Biochemist: Our target is a Crp-like helix-turn-helix domain-containing protein from Desulforamulus putei, possibly one domain of it: MNMVKVLGDLLKSSFTIINSLVFKETYLRLAEFLVHAAEDIGIPVQQGIKLELGLTTEEIALMVGATRQTVSVFLNDLQKSGILEKVNRRTILIKDLKKLQGIESGF
The starting binder is an antibody Fv, heavy chain (H:) then light chain (L:): VH: EVQLVQSGAEVKKPGESLKISCKGSGYTFTDYYIGWVRQMPGKGLEWMGIIDPEDSKTRYSPSFQGQVTISADKSISTAYLQWSSLKASDTAMYYCARNDRDRVTYDFWGQGTLVTVSS VL: DIQMTQSPSSLSASVGDRVTITCRASQSIFKALNWYQQKPGKAPKLLIYAADNLESGVPSRFSGSGSGTDFTLTISSLQPEDFATYYCQQIADDNFTFGQGTKVEVK

In silico complex, binder last:
């Protein structure tokens, strides 16, 4: 067994784990931000809770300590899951607040 | 109708300067980033960098940092790519494309500008 | 730096074939991956964004899948207009790197 190769493989594996943990933490932070926004300024409508945030993806990213591309893929994932819908550039409809809160608690 | 119209083909000699343009129409120019992509003859796509035309903040690929300048003039809905001193290795097709602020996608592309640098 | 490796570099296929193209990232990028199509003499065209979302106006025979490091573009039944070169692009960091491309040629 080559000790240098074994150490190199362990370092690569550790980087993969760390990178995954950072994504999960940022995902949780975004979910927490959206839950708090829904509680503070959310408007109940027939389809769910309407958030008139007036924030772009870039601005949300600043608030949760992420890049716009990270927030973009996370919002898309939440939309694909049926938890929210991006109605327009500045308005988000939260369709399932319970699932969104569950993401916050399940991490 | 969204369009990105690039300036025409260029034939240059090594050491000359060049500035090519990309004019957007049919949308609010400052709502999108503009990126530049190089494609050398017979090769793949290479991301060069991106500019926010609202405030002119730019970001470059490490491979292109210091090699080119990306700029924009939002008053005429135009982005630019420029070289202070061309090399033969700069011979390529250059595309501009707008980048969606929310999806982070290059959803519309210019027709390309062919730059040929030869003695 | 995140490297993107596409495979195969080229493939030959017939109309009606199921075509699968893979893209591998050197580290986890979650779902921060877009797919583009480029025909000879033409600018690239967006097909798939955020790993598995079909762009508006793109035929449903195209689909994307994957998360983390391994991603797949699938054409369920190849059509004559699908002979082209396909590129993945990662957007996980500040350097939006393309894969080297996969050329799909007529058999």
């Amino acid at each position: 067994m080559n000790m240098v190769k074994v150490l190199g493989d362990l370092l690569k594996s550790s980087f993969t784990i760390i990178n995954s943990l950072v994504f999960k933490e940022t995902y949780l932070r975004l979910a927490e931000f959206l839950v708090h926004a829904a509680e503070d300024i959310g408007i109940p409508v027939q389809q769910g809770i309407k958030l008139e945030l007036g924030l772009t993806t870039e601005e949300i990213a600043l608030m949760v300590g992420a890049t716009r591309q990270t927030v973009s893929v996370f919002l898309n994932d939440l939309q694909k899951s049926g938890i929210l819908e991006k109605v327009n550039r500045r308005t988000i409809l939260i369709k399932d607040l319970k699932k969104l809160q569950g993401i916050e608690s399940g991490f | 109708e969204v369009q990105l119209v690039q300036s025409g083909a260029e034939v240059k000699k090594p050491g000359e300067s060049l500035k090519i343009s990309c004019k957007g129409s049919g949308y609010t120019f400052t709502d999108y980033y503009i990126g530049w992509v190089r494609q050398m003859p017979g090769k793949g796509l290479e991301w060069m960098g991106i500019i926010d035309p609202e405030d002119s903040k730019t970001r470059y690929s490490p491979s292109f940092q210091g090699q080119v300048t990306i700029s924009a003039d939002k008053s005429i809905s135009t982005a630019y790519l420029q070289w202070s001193s061309l090399k033969a290795s700069d011979t390529a097709m250059y595309y501009c494309a707008r980048n969606d602020r929310d999806r982070v996608t290059y959803d519309f592309w210019g027709q390309g500008t062919l730059v040929t640098v030869s003695s | 730096d995140i490297q993107m490796t596409q495979s195969p570099s080229s493939l030959s296929a017939s109309v009606g074939d199921r075509v699968t193209i893979t893209c591998r990232a050197s580290q986890s990028i979650f779902k921060a991956l877009n797919w583009y199509q480029q025909k000879p003499g033409k600018a690239p065209k967006l097909l798939i964004y955020a790993a598995d979302n079909l762009e508006s106006g793109v035929p449903s025979r195209f689909s994307g899948s994957g998360s983390g490091t391994d991603f797949t573009l699938t054409i369920s039944s190849l059509q004559p207009e699908d002979f082209a070169t396909y590129y993945c692009q990662q957007i996980a960091d500040d350097n939006f790197t393309f894969g080297q491309g996969t050329k799909v040629e007529v058999k």
Where does it sit?

Structural biologist: Mostly on target helices. The light chain covers F23, V73, F74, N76 and D77, while the heavy chain's CDR-H3 lies near T57, E58, R68, Q69, S72 and K86. Residues without a prefix belong to the target, and numbering runs sequentially along each chain. Everything here, structures and binding effects alike, is computed at the interface rather than measured.

Biochemist: First variant: H:V104Y in CDR-H3 with L:A92Y in CDR-L3. V104 rests against R68 and Q69; A92 only grazes Q69. If these were the only differences from the template, would binding remain the same?

Structural biologist: No, it is predicted to decrease, by a wide margin, so the template stays. The model finds no dependable placement for either tyrosine. Both are much bulkier than what they replace, so crowding is a plausible cause, but the edits can't be separated.

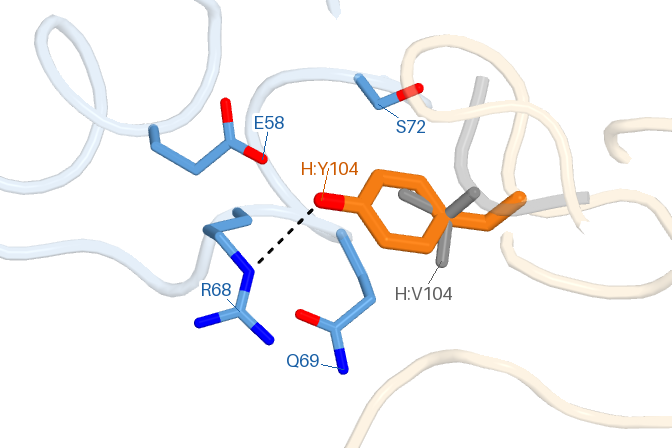
Close-up of H:V104Y, old side chain gray, new one orange, with target residues E58, R68, Q69 and S72 in blue. Throughout, dashed lines are the polar contacts of just the one model drawn; only those that persist from model to model count as bonds in the text.

Biochemist: Next, L:A32W in CDR-L1 and L:D93S in CDR-L3. A32 lightly meets V73, and D93 gives Q69 a backbone hydrogen bond. What do they do to binding?

Structural biologist: Together they are predicted to weaken it greatly; the template is kept. Neither new residue is placed reliably. Tryptophan is far larger than alanine and may not fit, though the serine could share the blame.

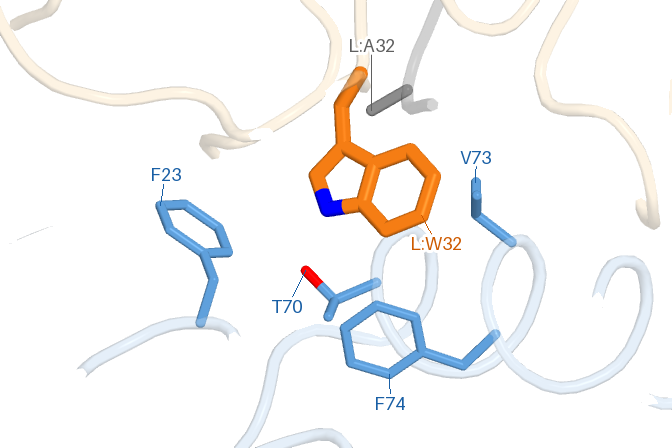
Close-up of L:A32W with target residues F23, T70, V73 and F74.

Biochemist: Now L:F30E alone, in CDR-L1. F30 nestles against F23, V73, F74 and D77. Would you kindly tell me whether this variant is a gain or a loss for binding, in your view?

Structural biologist: Seemingly a large loss, by the prediction, and the template stands. The glutamate has no trustworthy position. A negative charge is probably a poor match for a greasy patch bordered by the acidic D77.

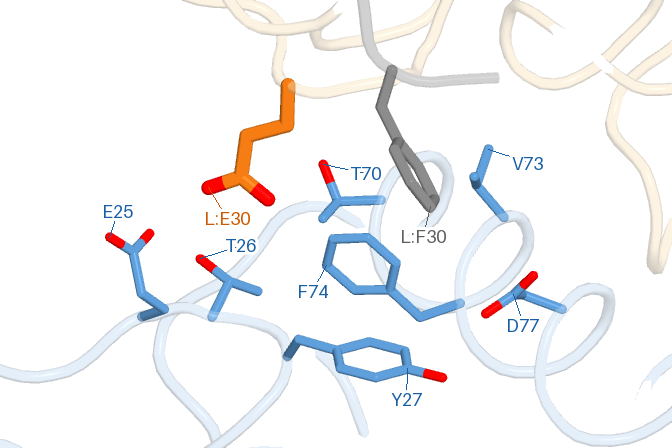
Close-up of L:F30E with target residues E25, T26, Y27, T70, V73, F74 and D77.

Biochemist: Then H:D102S in CDR-H3 with L:I91L in CDR-L3. D102 forms a salt bridge with K86, a hydrogen bond to T57 and a backbone one to S72. I91 lies on Q69 and hydrogen-bonds to it through its backbone. Is this a gain-of-affinity pair?

Structural biologist: No, predicted affinity falls sharply, and the template is unchanged. Neither replacement is confidently placed. Serine has no charge to offer K86, which may explain part of the drop; the leucine's share is unknown.

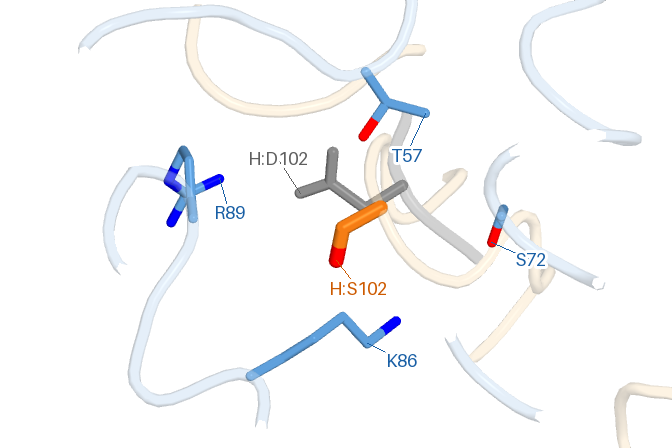
Close-up of H:D102S with target residues T57, S72, K86 and R89.

Biochemist: H:R103W, on its own in CDR-H3. R103's listed contact is a backbone hydrogen bond to S72. Would the edit likely compromise the hold of the binder on the target?

Structural biologist: Yes, the model expects it to be badly compromised, so the template remains. The tryptophan's position is unresolved. Its large, mostly nonpolar side chain may suit these polar surroundings poorly.

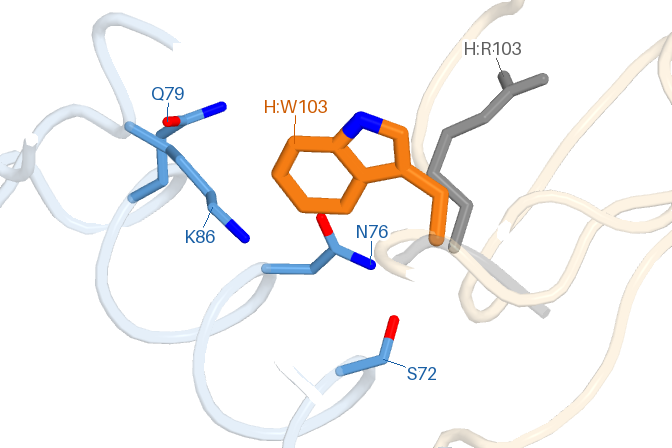
Close-up of H:R103W with target residues S72, N76, Q79 and K86.

Biochemist: L:S28Y in CDR-L1 and L:A92D in CDR-L3 come together. S28 makes a backbone hydrogen bond to N19; A92 just brushes Q69. If these were the only differences from the template, would binding remain the same?

Structural biologist: No, it is predicted to increase, and by a lot; this variant becomes the template. Y28 now lies against N19, S20, F23 and F107, while D92 touches F23 and Q69 only faintly. H:R101 gains a backbone hydrogen bond to R68, and H:D52 no longer crowds the like-charged E58. The tyrosine's broad aromatic surface probably helps, but no variant tests it alone.

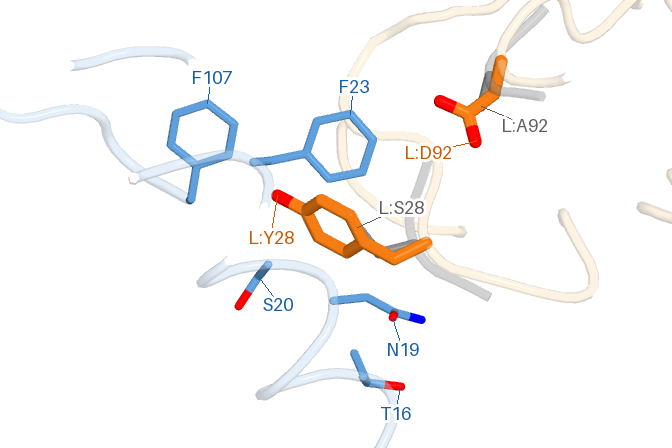
Close-up of L:S28Y and L:A92D with target residues T16, N19, S20, F23 and F107.

Biochemist: On that template, H:D31V in CDR-H1 and L:F96L in CDR-L3. D31 skims R89, and F96 leans on Q69. What do they do to binding?

Structural biologist: The pair is predicted to weaken it greatly, so the template holds. V31 still skims R89, and L96 has only a slight touch on Q69. L:D94 gains a hydrogen bond to Q69, but H:D100 loses its backbone bond to R68. These modest shifts don't really explain so large a drop.

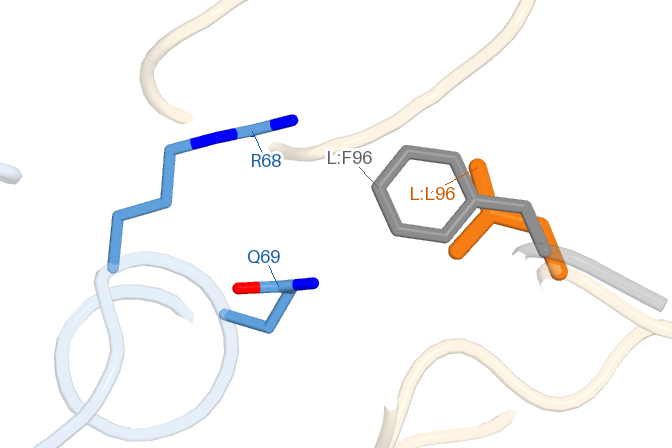
Close-up of L:F96L with target residues R68 and Q69.

Biochemist: H:Y32F in CDR-H1 and L:Y49W in the light-chain framework. Y32 is marginally in contact with R89; Y49 sits against N76. Would you kindly tell me whether this variant is a gain or a loss for binding, in your view?

Structural biologist: Seemingly a large loss, as modelled, and the template is retained. F32 has no lasting target contact, while W49 still covers N76. The contacts leave the size of the loss unexplained.

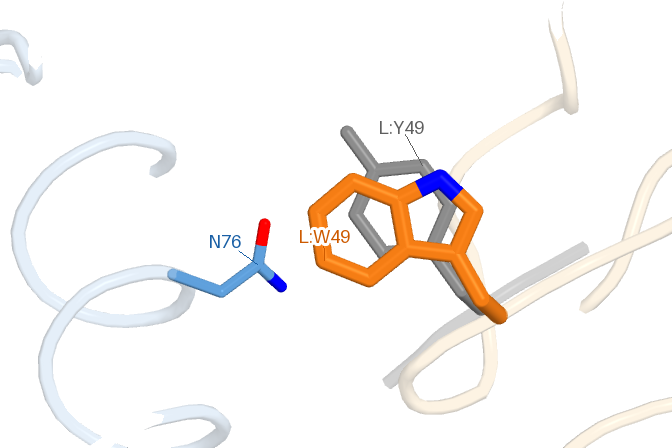
Close-up of L:Y49W with target residue N76.

Biochemist: Two CDR-L3 edits, L:I91V and L:D93R. Both old residues give Q69 backbone hydrogen bonds. Is this a gain-of-affinity pair?

Structural biologist: No, it is predicted to reduce affinity severely; the template stays. Neither side chain can be located with confidence. D93R reverses a charge and adds bulk, which may disturb the loop, but I91V can't be cleared.

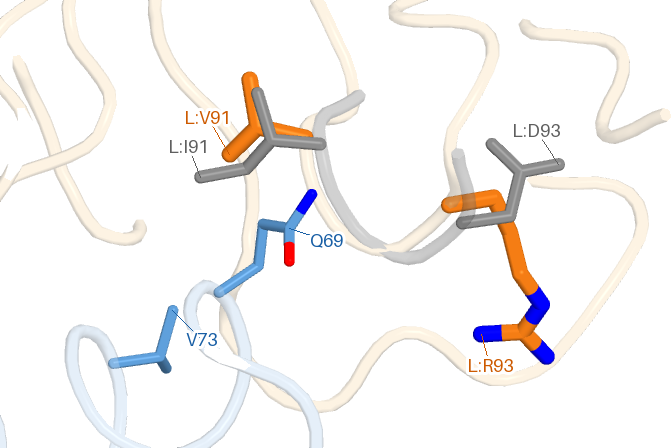
Close-up of L:D93R and L:I91V with target residues Q69 and V73.

Biochemist: H:V104D in CDR-H3 and L:D93N in CDR-L3. V104 covers R68 and Q69; D93 has its backbone bond to Q69. Would these likely compromise the hold of the binder on the target?

Structural biologist: Yes, the prediction is a plainly weaker hold, and the template survives. D104 does form a salt bridge with R68, and N93 keeps the backbone bond. But H:Y33 loses its hydrogen bond to E58, and H:N99 and H:D100 lose theirs to R68. One new charge pair probably doesn't repay those losses.

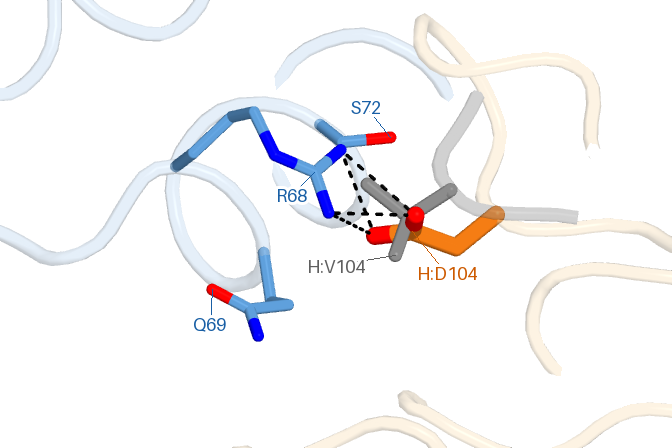
Close-up of H:V104D with target residues R68, Q69 and S72.

Biochemist: H:R103N, alone. R103 still offers S72 its backbone hydrogen bond. If this edit were the only difference from the template, would binding remain the same?

Structural biologist: No, it is predicted to increase, a plain gain, and N103 enters the template. It keeps the S72 bond and adds hydrogen bonds to N76 and K86, although H:N99 loses its bond to R68. A small polar side chain seems to suit this polar spot.

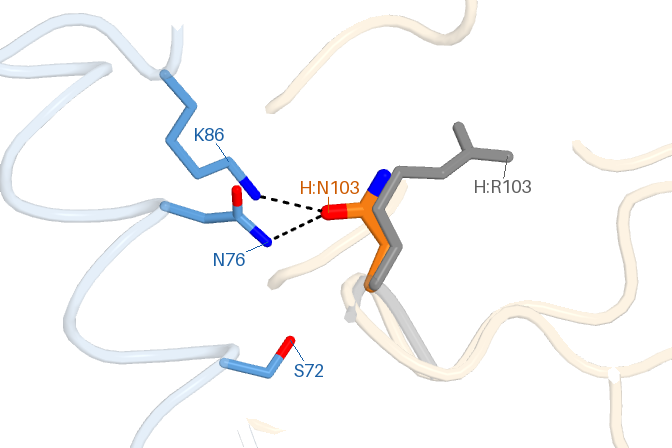
Close-up of H:R103N with target residues S72, N76 and K86.

Biochemist: L:F96A, also alone. F96 lies on Q69. What does it do to binding?

Structural biologist: Nothing notable; binding is predicted to hold steady, and the template keeps F96. A96 has no firm target contact, and L:D93 loses its backbone bond to Q69. In exchange, L:D94 hydrogen-bonds to Q69 and L:I91 reaches V73, which may balance the account.

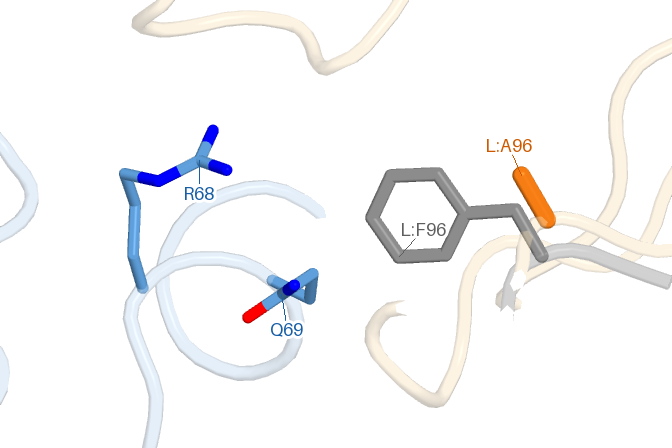
Close-up of L:F96A with target residues R68 and Q69.

Biochemist: H:N99E in CDR-H3 and L:Y49K in the framework. N99 now barely reaches R68, and Y49 rests on N76. Would you kindly tell me whether this variant is a gain or a loss for binding, in your view?

Structural biologist: Seemingly a gain, a plain one by the prediction, and both edits join the template. E99 forms a salt bridge with R68, as opposite charges should allow, and K49 still covers N76. H:D102 and L:N53 gain hydrogen bonds to the backbones of T57 and N76. The salt bridge is the likelier source, but the edits are never separated.

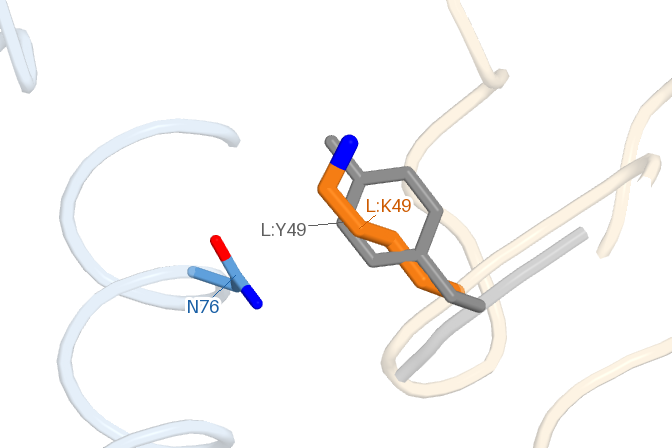
Close-up of L:Y49K with target residue N76.

Biochemist: H:V104G, by itself. V104 now sits against Q69. Is it a gain-of-affinity substitution?

Structural biologist: No, predicted affinity drops steeply, and the template keeps V104. G104 scarcely meets R68 and Q69, and H:N103 loses its bonds to S72 and N76. Glycine has no side chain to fill the space and may loosen the loop.

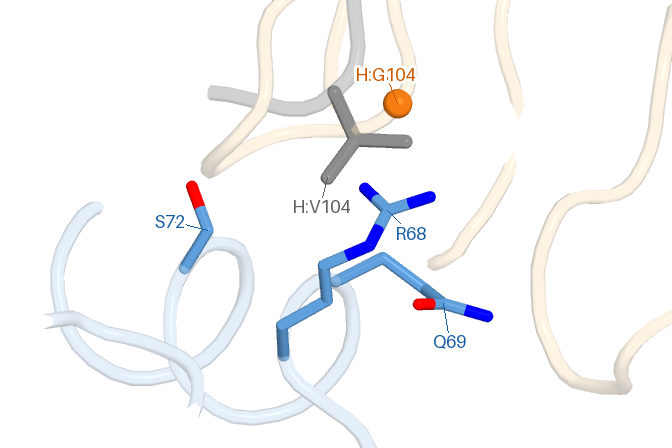
Close-up of H:V104G with target residues R68, Q69 and S72.

Biochemist: L:Y28L and L:F96N. Y28 spans T16, N19, S20, F23 and F107; F96 lies on Q69. Would these likely compromise the hold of the binder on the target?

Structural biologist: Yes, a severe loss is predicted, so the template stands. L28 keeps only T16, and N96 has no stable contact. Leucine lacks tyrosine's broad aromatic face, a likely contributor, though F96N may add to the damage.

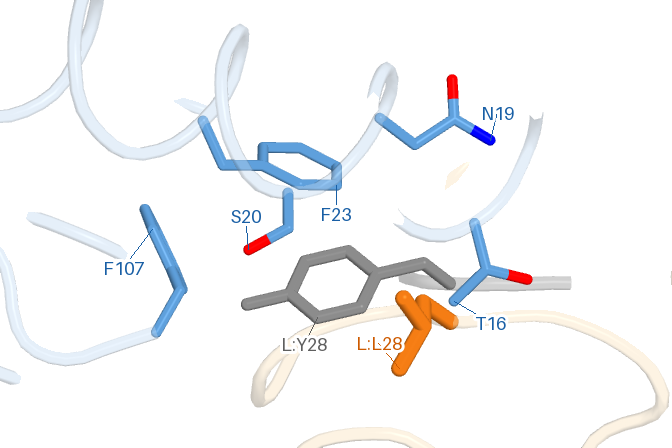
Close-up of L:Y28L with target residues T16, N19, S20, F23 and F107.

Biochemist: L:Y28S and L:I91L. Y28 has the same five neighbors; I91 makes faint contact with Q69 and V73. If these were the only differences from the template, would binding remain the same?

Structural biologist: No, it is predicted to decrease greatly; the template is untouched. S28 only grazes N19 and F23, though L91 gains a backbone bond to Q69. L:F30 also lets go of Y27 and F107. Serine is probably too small to cover this patch, but the pair remains unseparated.

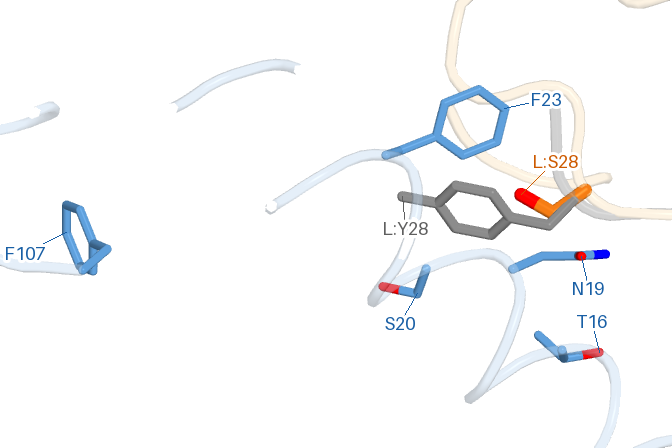
Close-up of L:Y28S with target residues T16, N19, S20, F23 and F107.

Biochemist: Finally, H:I50Q in CDR-H2 and L:D92E in CDR-L3. I50 touches R68 slightly; D92 does the same with F23 and Q69. What do they do to binding?

Structural biologist: Nothing notable; binding is predicted to stay level, and the template is not replaced. Q50 still only skims R68, while E92 settles against F23. D92E preserves the charge, and both old contacts were slight, so little may be at stake.

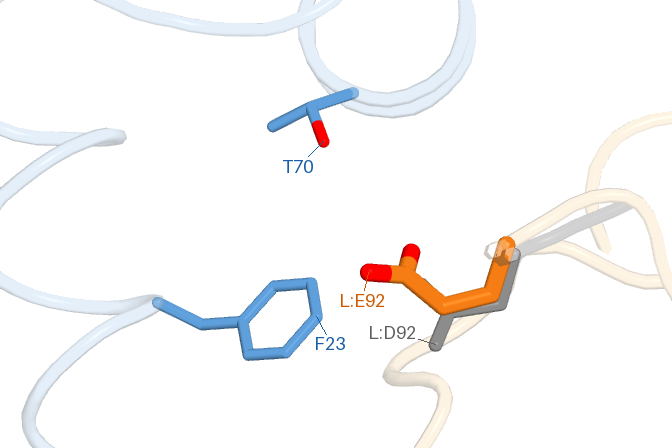
Close-up of L:D92E with target residues F23 and T70.

Biochemist: So which design finishes best?

Structural biologist: The template carrying H:N99E, H:R103N, L:S28Y, L:Y49K and L:A92D, predicted to bind far better than the start: VH: EVQLVQSGAEVKKPGESLKISCKGSGYTFTDYYIGWVRQMPGKGLEWMGIIDPEDSKTRYSPSFQGQVTISADKSISTAYLQWSSLKASDTAMYYCAREDRDNVTYDFWGQGTLVTVSS VL: DIQMTQSPSSLSASVGDRVTITCRASQYIFKALNWYQQKPGKAPKLLIKAADNLESGVPSRFSGSGSGTDFTLTISSLQPEDFATYYCQQIDDDNFTFGQGTKVEVK

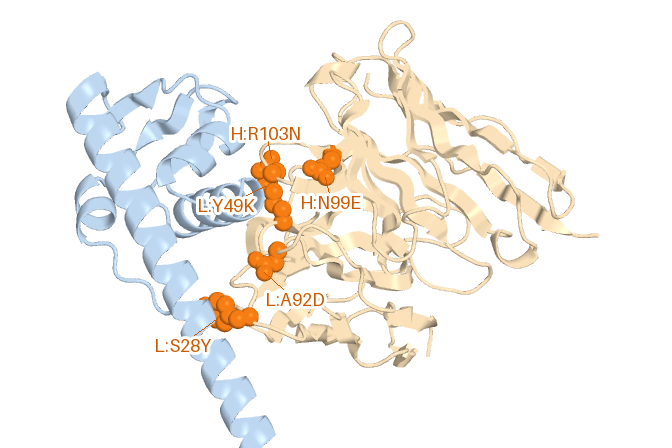
The whole final complex, target pale blue and binder pale orange, with side chains that differ from the start as orange spheres.

Biochemist: What does this target want from a binder?

Structural biologist: The predictions favor an aromatic light-chain surface over F23 and its neighbors. L:F30 should stay nonpolar, since glutamate alone is costly there. Tyrosine at L:28 looks best, with serine and leucine faring badly, though always beside another edit.

In CDR-H3, they favor small, polar asparagine at H:103, facing S72, N76 and K86, and disfavor tryptophan. At H:104, keep the compact, nonpolar valine: glycine alone fails, and tyrosine and aspartate do worse in pairs. An acid at H:99 suits R68, and one at H:102 suits T57 and the basic K86 and R89, but both rest on paired edits.

L:I91 and L:D93 are best left alone, with the same caution. L:F96 looks more forgiving, since alanine alone costs nothing notable. Above all, avoid putting charge into the greasy patch, bulk into tight loops, or trust in a single new salt bridge that costs other contacts.